The surface this nanobody covers on the bacterial extracellular matrix binding protein is helical and rich in glutamine, with small nonpolar patches of alanine, proline and leucine and an aspartate toward one end. Nothing here is measured in a lab: the structures are predicted, and every outcome is a computed judgment of the interface.

Target sequence: MLAQTVANVNTIKQTAQDLNQAMTQLKQGIADKDQTKANGNFVNADTDKQNAYNNAVAHAEQIISGTPNANVDPQQVAQALQQVNQAKGDLNGNHNLQVAKTMQIQPLISYQT

Starting nanobody: QVQLVETGGGLVQPGGSLRLSCAASGFLFRLMDVGWARQVPGKGLEWVSYITFRGTPHYQDSVKGRFTISRDNAKSTVYLQMNSLKPEDTAVYYCATLFKNFQTGELSASWGQGTQVTVSS

This is the structural model for those sequences.
């Protein structure tokens, strides 16, 4: 009884600390959302990659702006941040522009060889 | 900026050992499941092992008993100890962190750049 009660209190303390850290990092991870959406790397990205980023950010905002829930899972917050990070990294607008420029040059290079 | 950097690959004879390391940064490593996948030449990408954020290891059947996954949360590093290596273990090994896509419920990963492991006589 007492040993299990002490273990439960320690788990609650660790969960609260993990939640605070995860929430802080989630806020930081979307702090540049308006700048990201204005950037050419987003504007010229494939539509599915734009949607993935927007959806990941919207989910993060729901977590941040919703009323804190005593049952909020810190790992789920960390995973939401990682989804934002991955969707941001998947934005391919700069690549799409570079590929278009390369395609204009590649036919000339092929004829010369 | 999320980074996963693998080291420890190389050339080893059959029956030999290697230890792979993956240094992680830019995400909350201690709250994430992490693991290893490999790209075998001429075949697709396959999962090798992962370890949960609570420290529970999981292994593909073909590596059970030969490979040991571990994590050091203080160093934000995941390890793969590979013993009794076989030519079939030759692959590029990728470190990954695992998360669910909240819209689809499907498992997704963020990947490192990979390290080559070659098991040859």
């Amino acid at each position: 009884m007492l040993a299990q009660t002490v273990a439960n209190v320690n788990t609650i303390k660790q969960t609260a600390q993990d939640l605070n850290q995860a929430m802080t990092q989630l806020k930081q991870g979307i702090a540049d959302k308006d700048q990201t959406k204005a950037n050419g790397n987003f504007v010229n990205a494939d539509t599915d990659k734009q949607n993935a980023y927007n959806n990941a950010v919207a989910h993060a905002e729901q977590i941040i702006s919703g009323t804190p829930n005593a049952n909020v899972d810190p790992q789920q917050v960390a995973q939401a941040l990682q989804q934002v990070n991955q969707a941001k990294g998947d934005l391919n607008g700069n690549h799409n522009l570079q590929v278009a420029k390369t395609m204009q040059i590649q036919p000339l290079i092929s004829y010369q060889t | 900026q999320v980074q996963l950097v693998e080291t420890g690959g190389g050339l080893v004879q059959p029956g030999g050992s290697l230890r792979l390391s993956c240094a992680a940064s830019g995400f909350l490593f201690r709250l994430m499941d992490v693991g290893w996948a490999r790209q075998v030449p001429g075949k697709g990408l396959e999962w090798v092992s992962y370890i949960t954020f609570r420290g529970t290891p999981h292994y593909q059947d073909s590596v059970k008993g030969r490979f040991t996954i571990s994590r050091d949360n203080a160093k934000s590093t995941v390890y793969l100890q590979m013993n009794s290596l076989k030519p079939e273990d030759t692959a590029v090994y990728y470190c990954a962190t695992l998360f669910k896509n909240f819209q689809t419920g499907e498992l997704s990963a963020s990947w490192g750049q990979g390290t080559q492991v070659t098991v040859s006589s």

Numbering is sequential along each chain and follows no antibody scheme. In the starting model, CDR1 residues Leu28, Leu31 and Met32 gather around target Ala78, while the binder's Arg30 forms a salt bridge with target Asp18. In CDR3, Phe99 lies across target Gln79, Gln82, Gln83 and Gln86, and binder residues 101 to 103 hydrogen bond to target Gln83. Each candidate is compared with the parent sequence, meaning the best design so far.

## Candidate 1

With L31I+N101Q, the modelled interface deteriorates. In CDR1, Ile31 keeps leucine's contacts with target Asp18, Pro74 and Ala78 but loses the backbone hydrogen bond to Gln75. In CDR3, the longer Gln101 rests against target Gln83 where asparagine hydrogen bonds to it. The pose also shifts, and either mutation could be responsible.

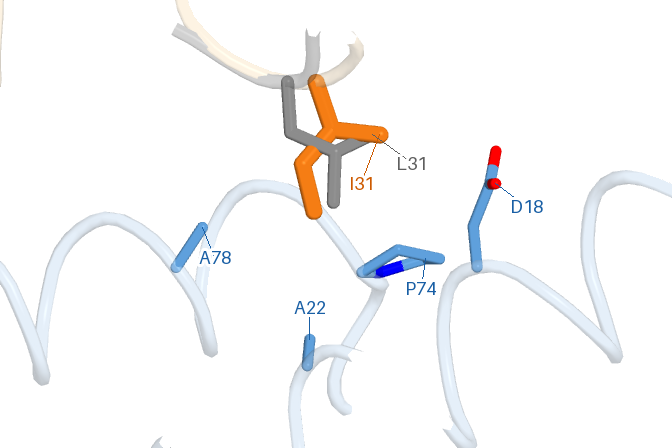
L31I is shown near target Asp18, Pro74 and Ala78, with the old side chain gray, the new one orange and target residues blue. Dashes in these pictures mark polar contacts in a single prediction; the description keeps to bonds found in a majority of the models.

## Candidate 2

L31F+L98F gives a poorer predicted binder. The binder's Phe31 reaches further, to target Gln21 and Ala22, but gives up the backbone bond to Gln75. CDR3 position 98 only grazes target Gln79 with either side chain. The added bulk may displace the nanobody, since the pose moves and framework Val2 leaves target Asn85.

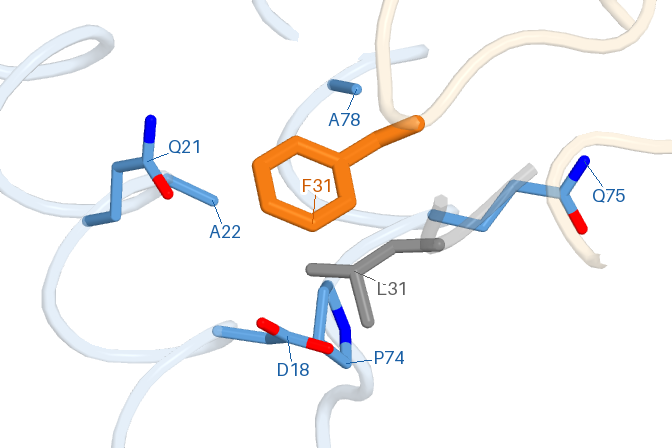
L31F is shown among target Asp18, Gln21, Ala22, Pro74 and Ala78.

## Candidate 3

L31D+F53L is expected to reduce affinity sharply. The nanobody can no longer be placed reliably, so there are no new contacts to read. A carboxylate at binder position 31 could repel target Asp18, while CDR2 loses the ring that lies against target Gln75.

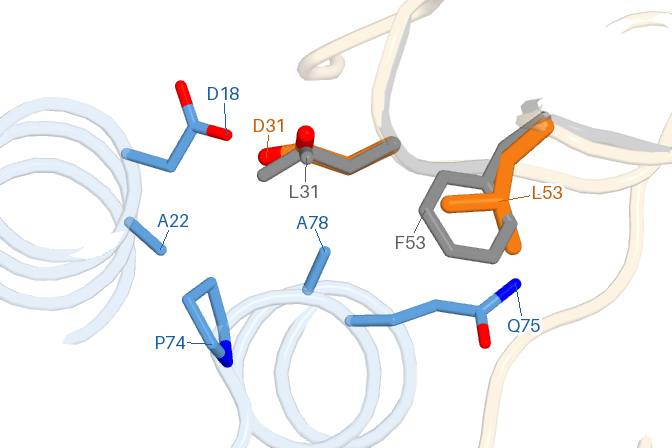
L31D+F53L is laid onto the parent's pose beside target Asp18, Pro74 and Gln75.

## Candidate 4

L31Q+L98K is expected to hurt badly. No dependable binding mode emerges. Glutamine probably suits target Pro74 and Ala78 less well than the binder's nonpolar Leu31 does, and lysine adds a charge that might disturb CDR3.

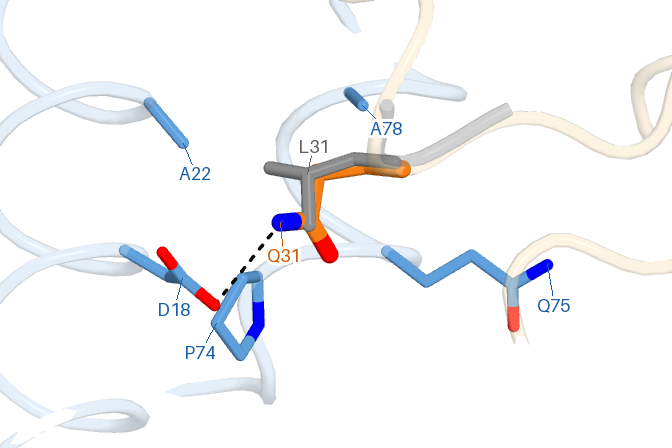
L31Q is shown beside target Asp18, Pro74 and Ala78.

## Candidate 5

The modelled interface deteriorates with F99L+S110D. In CDR3, the smaller Leu99 no longer reaches target Gln83, and Asp110 trades serine's hydrogen bonds to target Gln82 and Gln86 for a glancing contact with Gln86. Both mutations reduce contact with the same glutamine cluster.

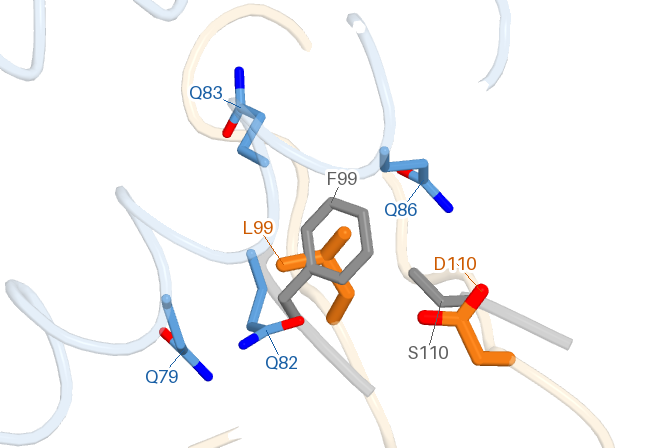
F99L+S110D is shown against target Gln79, Gln82, Gln83 and Gln86.

## Candidate 6

M32S+F102L+Q103S makes a far poorer predicted binder. In the parent sequence, Met32 covers target Ala78, Gln79 and Gln82, while CDR3's Phe102 and Gln103 meet target His59 and Asn55, respectively. Shrinking them together plausibly removes too much packing, though the new pose is too uncertain to check.

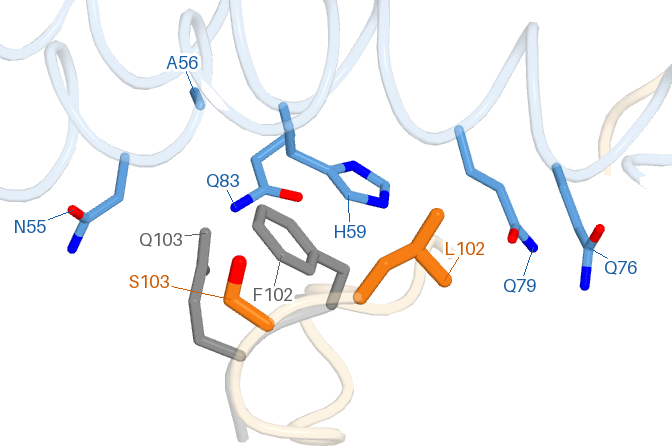
F102L+Q103S is shown with target Asn55, His59 and Gln83.

## Candidate 7

R30S+D33L+F99N is expected to reduce affinity greatly. The binder gives up the side chains that make the salt bridge to target Asp18, a hydrogen bond to target Gln75 and the aromatic cover over the glutamine cluster. The prediction settles on no clear pose, and these losses cannot be weighed separately.

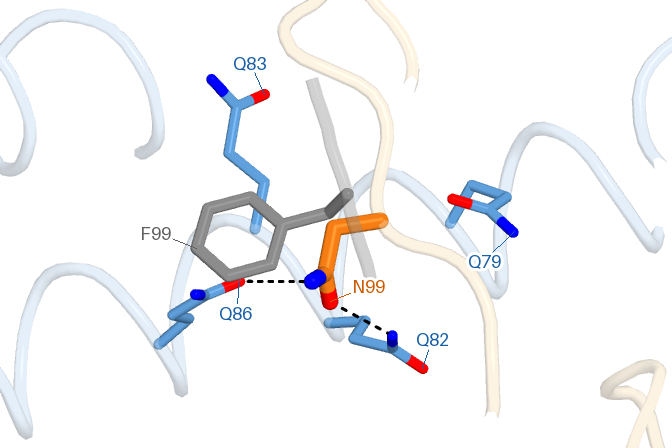
F99N is shown facing target Gln79, Gln82, Gln83 and Gln86.

## Candidate 8

K100Y+Q103F is expected to hurt. In CDR3, Tyr100 lacks the backbone bond that Lys100 makes to target Gln79. The binder's Phe103 still meets target Asn55, but its ring has no polar group to replace glutamine's hydrogen bond to target Gln83.

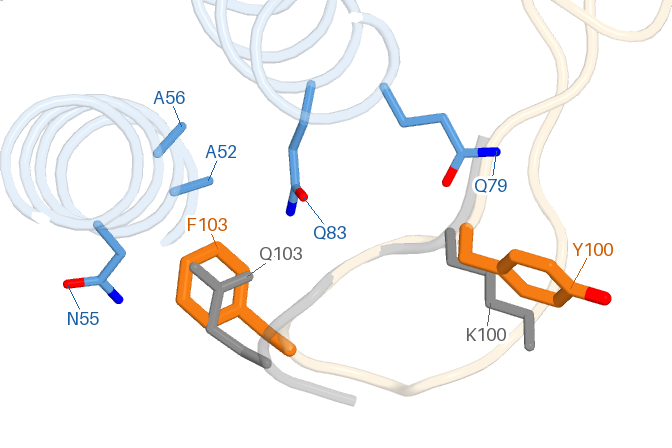
K100Y+Q103F is shown near target Asn55, Gln79 and Gln83.

## Candidate 9

With L31V+F99W, the modelled interface improves. The binder's shorter Val31 leaves target Ala78 and settles against Gln75, keeping the backbone bond that the Ile31 and Phe31 variants lose. In CDR3, Trp99 covers the same glutamines as phenylalanine, perhaps more fully with its broader ring. The pose shifts, bringing binder Arg30 against target Gln14. Neither mutation can take sole credit, and both enter the parent sequence.

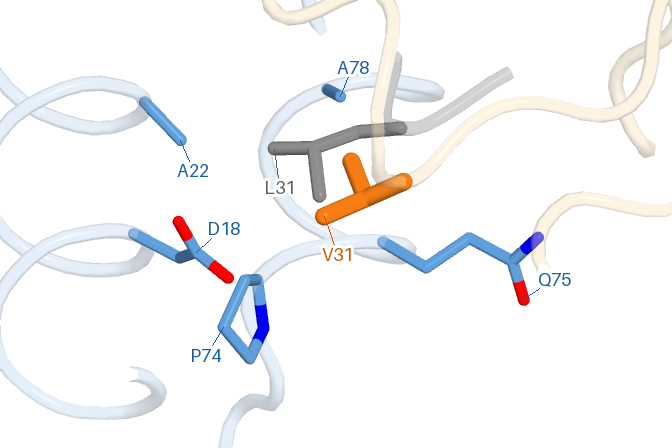
L31V is shown beside target Asp18, Pro74, Gln75 and Ala78.

## Candidate 10

M32L+N101H+S108R is expected to enhance affinity. In CDR1, Leu32 keeps target Ala78 and Gln82 while releasing Gln79. In CDR3, His101 preserves the hydrogen bond to target Gln83 and adds packing, as a polar ring can, and Arg108 brushes target Gln86 where serine has no steady contact. Elsewhere, binder Val2 gains target Leu81, and the backbone of binder Ala109 bonds to target Gln86. All three mutations are carried forward.

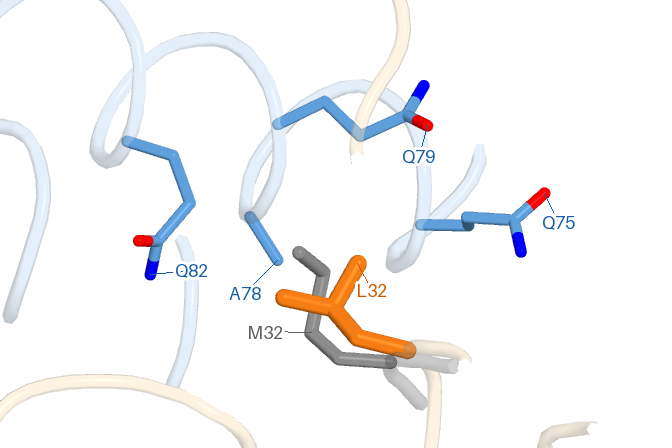
M32L is shown with target Ala78, Gln79 and Gln82.

## Candidate 11

R30F+V31L+L32F yields a much poorer predicted binder. The binder's Phe30 touches target Asp18 but cannot form arginine's salt bridge. Its larger Leu31 and Phe32 add contacts, with target Ala78 and Gln79 among them, yet binder Val2 leaves target Leu81 and Asn85, and binder Phe27 leaves target Gln82. The lost charge pair and a bulkier CDR1 may both contribute.

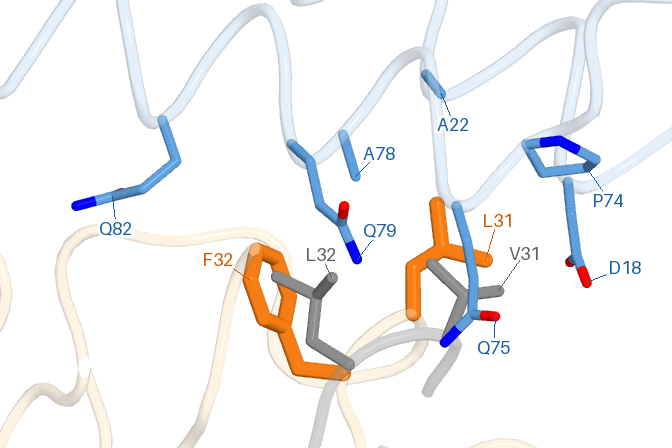
V31L+L32F is shown near target Asp18, Pro74, Ala78, Gln79 and Gln82.

## Candidate 12

F53Y+Q103H is expected to help. In the parent sequence, Gln103 now only skims target Asn55, whereas the new histidine sits against it and hydrogen bonds to target Gln83. CDR2 position 53 stays at the fringe of target Gln75. The contacts point toward the histidine, although it is not tested alone and neighboring Phe102 loses some packing. Both mutations join the parent sequence.

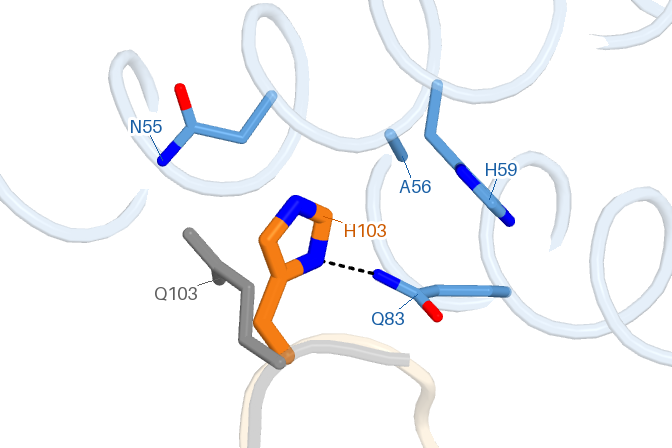
Q103H is shown with target Asn55, Ala56, His59 and Gln83.

## Candidate 13

G26T+F102Y is a poorer predicted binder. The binder's Tyr102 keeps phenylalanine's contacts with target His59 and Gln83. In CDR1, Thr26 loses glycine's faint contact with target Gln25 and Leu81, and binder Val2 and Phe27 leave target Leu81, Asn85 and Gln82. Glycine may allow a close approach that a branched residue prevents.

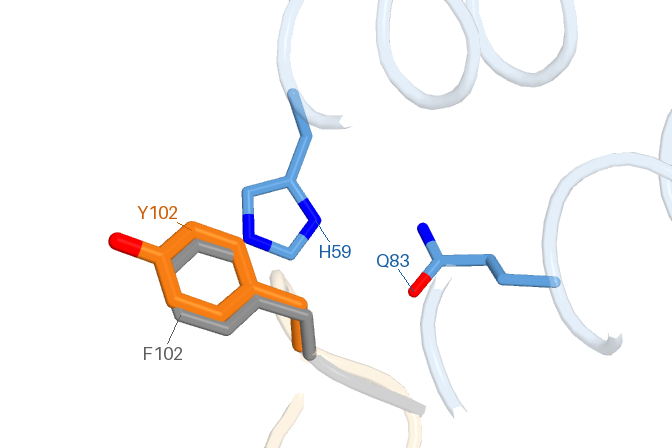
F102Y is shown beside target His59 and Gln83.

## Candidate 14

The modelled interface deteriorates severely with L28T+A109L. No trustworthy pose remains. Threonine may be too short to replace binder Leu28 against target Asp18 and Gln21, and a leucine at binder position 109 could disturb the backbone bond to target Gln86.

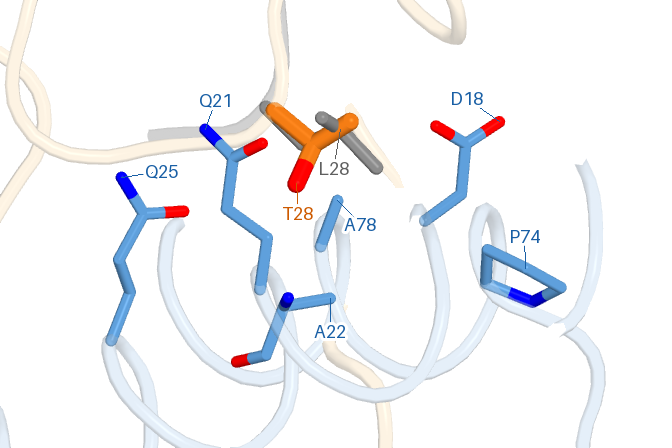
L28T is laid onto the parent's pose near target Asp18, Gln21 and Gln25.

## Candidate 15

T97A+H103Q+R108P is expected to hurt greatly, and its placement is uncertain. In the parent sequence, Arg108 now hydrogen bonds to target Gln86, His103 bonds to target Gln83, and Thr97 hardly reaches target Gln82. Earlier designs dock with Gln103, so proline, which removes hydrogen bond donors and constrains CDR3, is a reasonable but unproven suspect.

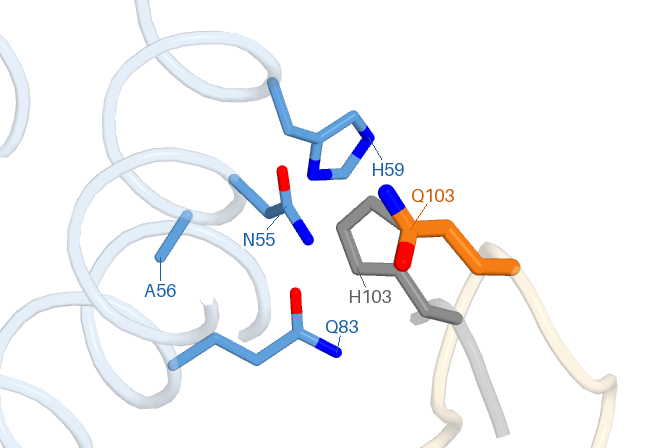
H103Q is shown near target Asn55, His59 and Gln83.

## Candidate 16

G26D+Y53Q produces a far poorer predicted binder, with no convincing pose. Both binder positions touch the target only lightly, so direct contacts do not explain the drop. The glycine or the aromatic ring may instead support loop shape.

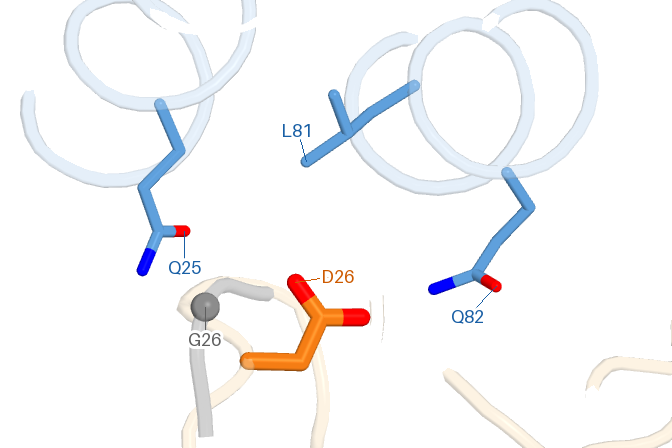
G26D is laid onto the parent's pose beside target Gln25, Leu81 and Gln82.

## Candidate 17

W99T+H101L is expected to reduce affinity steeply. The complex is no longer predicted with confidence. Threonine is probably too small to span the glutamines under binder Trp99, and leucine's side chain cannot make the hydrogen bond from binder His101 to target Gln83.

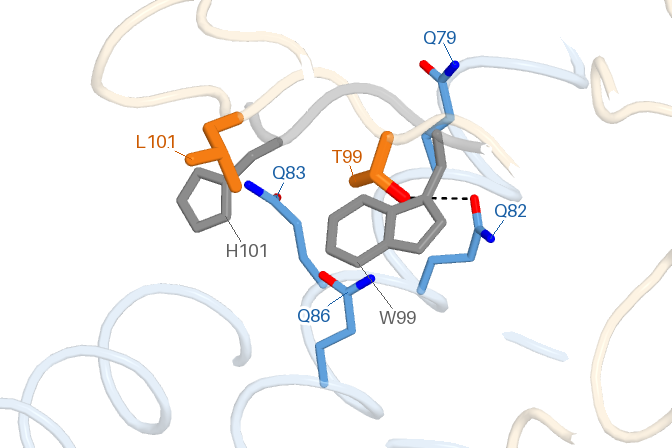
W99T+H101L is shown against target Gln79, Gln82, Gln83 and Gln86.

## Candidate 18

With G26T+W99T, the modelled interface deteriorates drastically. The pose is unresolved even with binder His101 intact. Because candidate 13 still docks with G26T, removing tryptophan from the target's glutamine cluster is likely the larger problem.

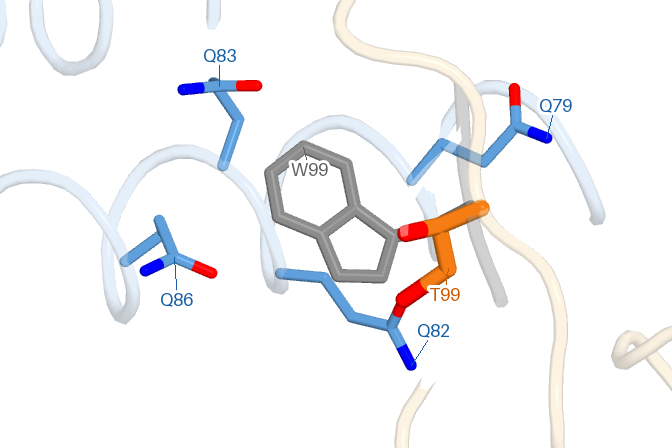
W99T is shown facing target Gln79, Gln82, Gln83 and Gln86.

## Candidate 19

L32M+W99F, which restores two starting residues, is expected to hurt considerably. The binder's Phe99 meets the same glutamines as tryptophan, and its Met32 regains target Gln79. The losses appear elsewhere: binder Lys100 and His101 lose their hydrogen bonds to target Gln79 and Gln83, and binder Val2 leaves target Leu81. The leucine, the tryptophan or both may position the rest of the interface.

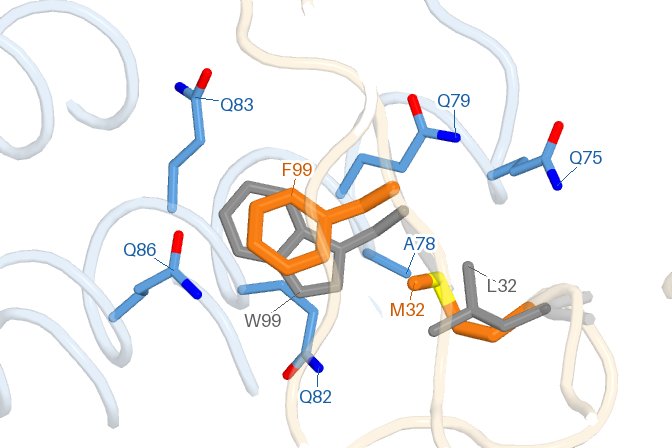
L32M+W99F is shown with target Ala78, Gln79, Gln82, Gln83 and Gln86.

## The resulting design

The best design is candidate 12, a far better predicted binder than the start, with a confidently modelled interface. It carries L31V+M32L+F53Y+F99W+N101H+Q103H+S108R.

Final sequence: QVQLVETGGGLVQPGGSLRLSCAASGFLFRVLDVGWARQVPGKGLEWVSYITYRGTPHYQDSVKGRFTISRDNAKSTVYLQMNSLKPEDTAVYYCATLWKHFHTGELRASWGQGTQVTVSS

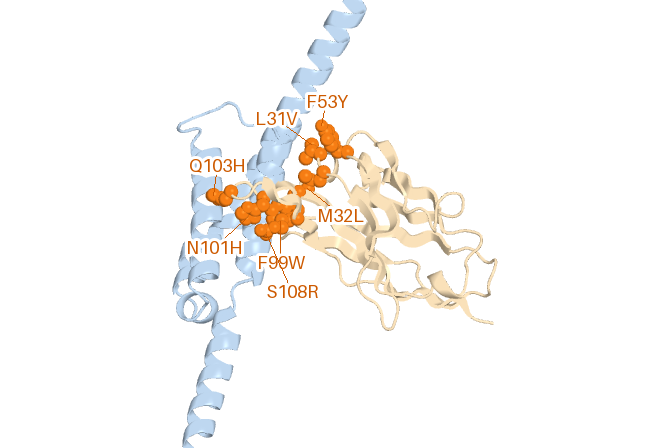
The whole final complex is shown with the target pale blue, the binder pale orange and side chains that differ from the start as orange spheres.

Since the mutations come in groups, preferences at single positions are inferences. In CDR3, the predictions favor a broad aromatic, Trp99, over the target's glutamine cluster. Beside it they favor polar rings, His101 and His103, that hydrogen bond to target Gln83, with binder Phe102 against target His59. The binder's Arg108, Ala109 backbone and Ser110 add hydrogen bonds along target Gln82 and Gln86.

In CDR1, they favor a positive Arg30 opposite target Asp18 and moderately sized aliphatic residues in Leu28, Val31 and Leu32, with the backbone bond to target Gln75 preserved. Keeping binder Gly26 may help framework Val2 stay against target Leu81 and Asn85. The predictions disfavor designs with a bulky or polar residue at binder position 31, a smaller one at 99 or a replacement for Gly26, and those that trade the salt bridge or the hydrogen bonds to target Gln83 for nonpolar bulk.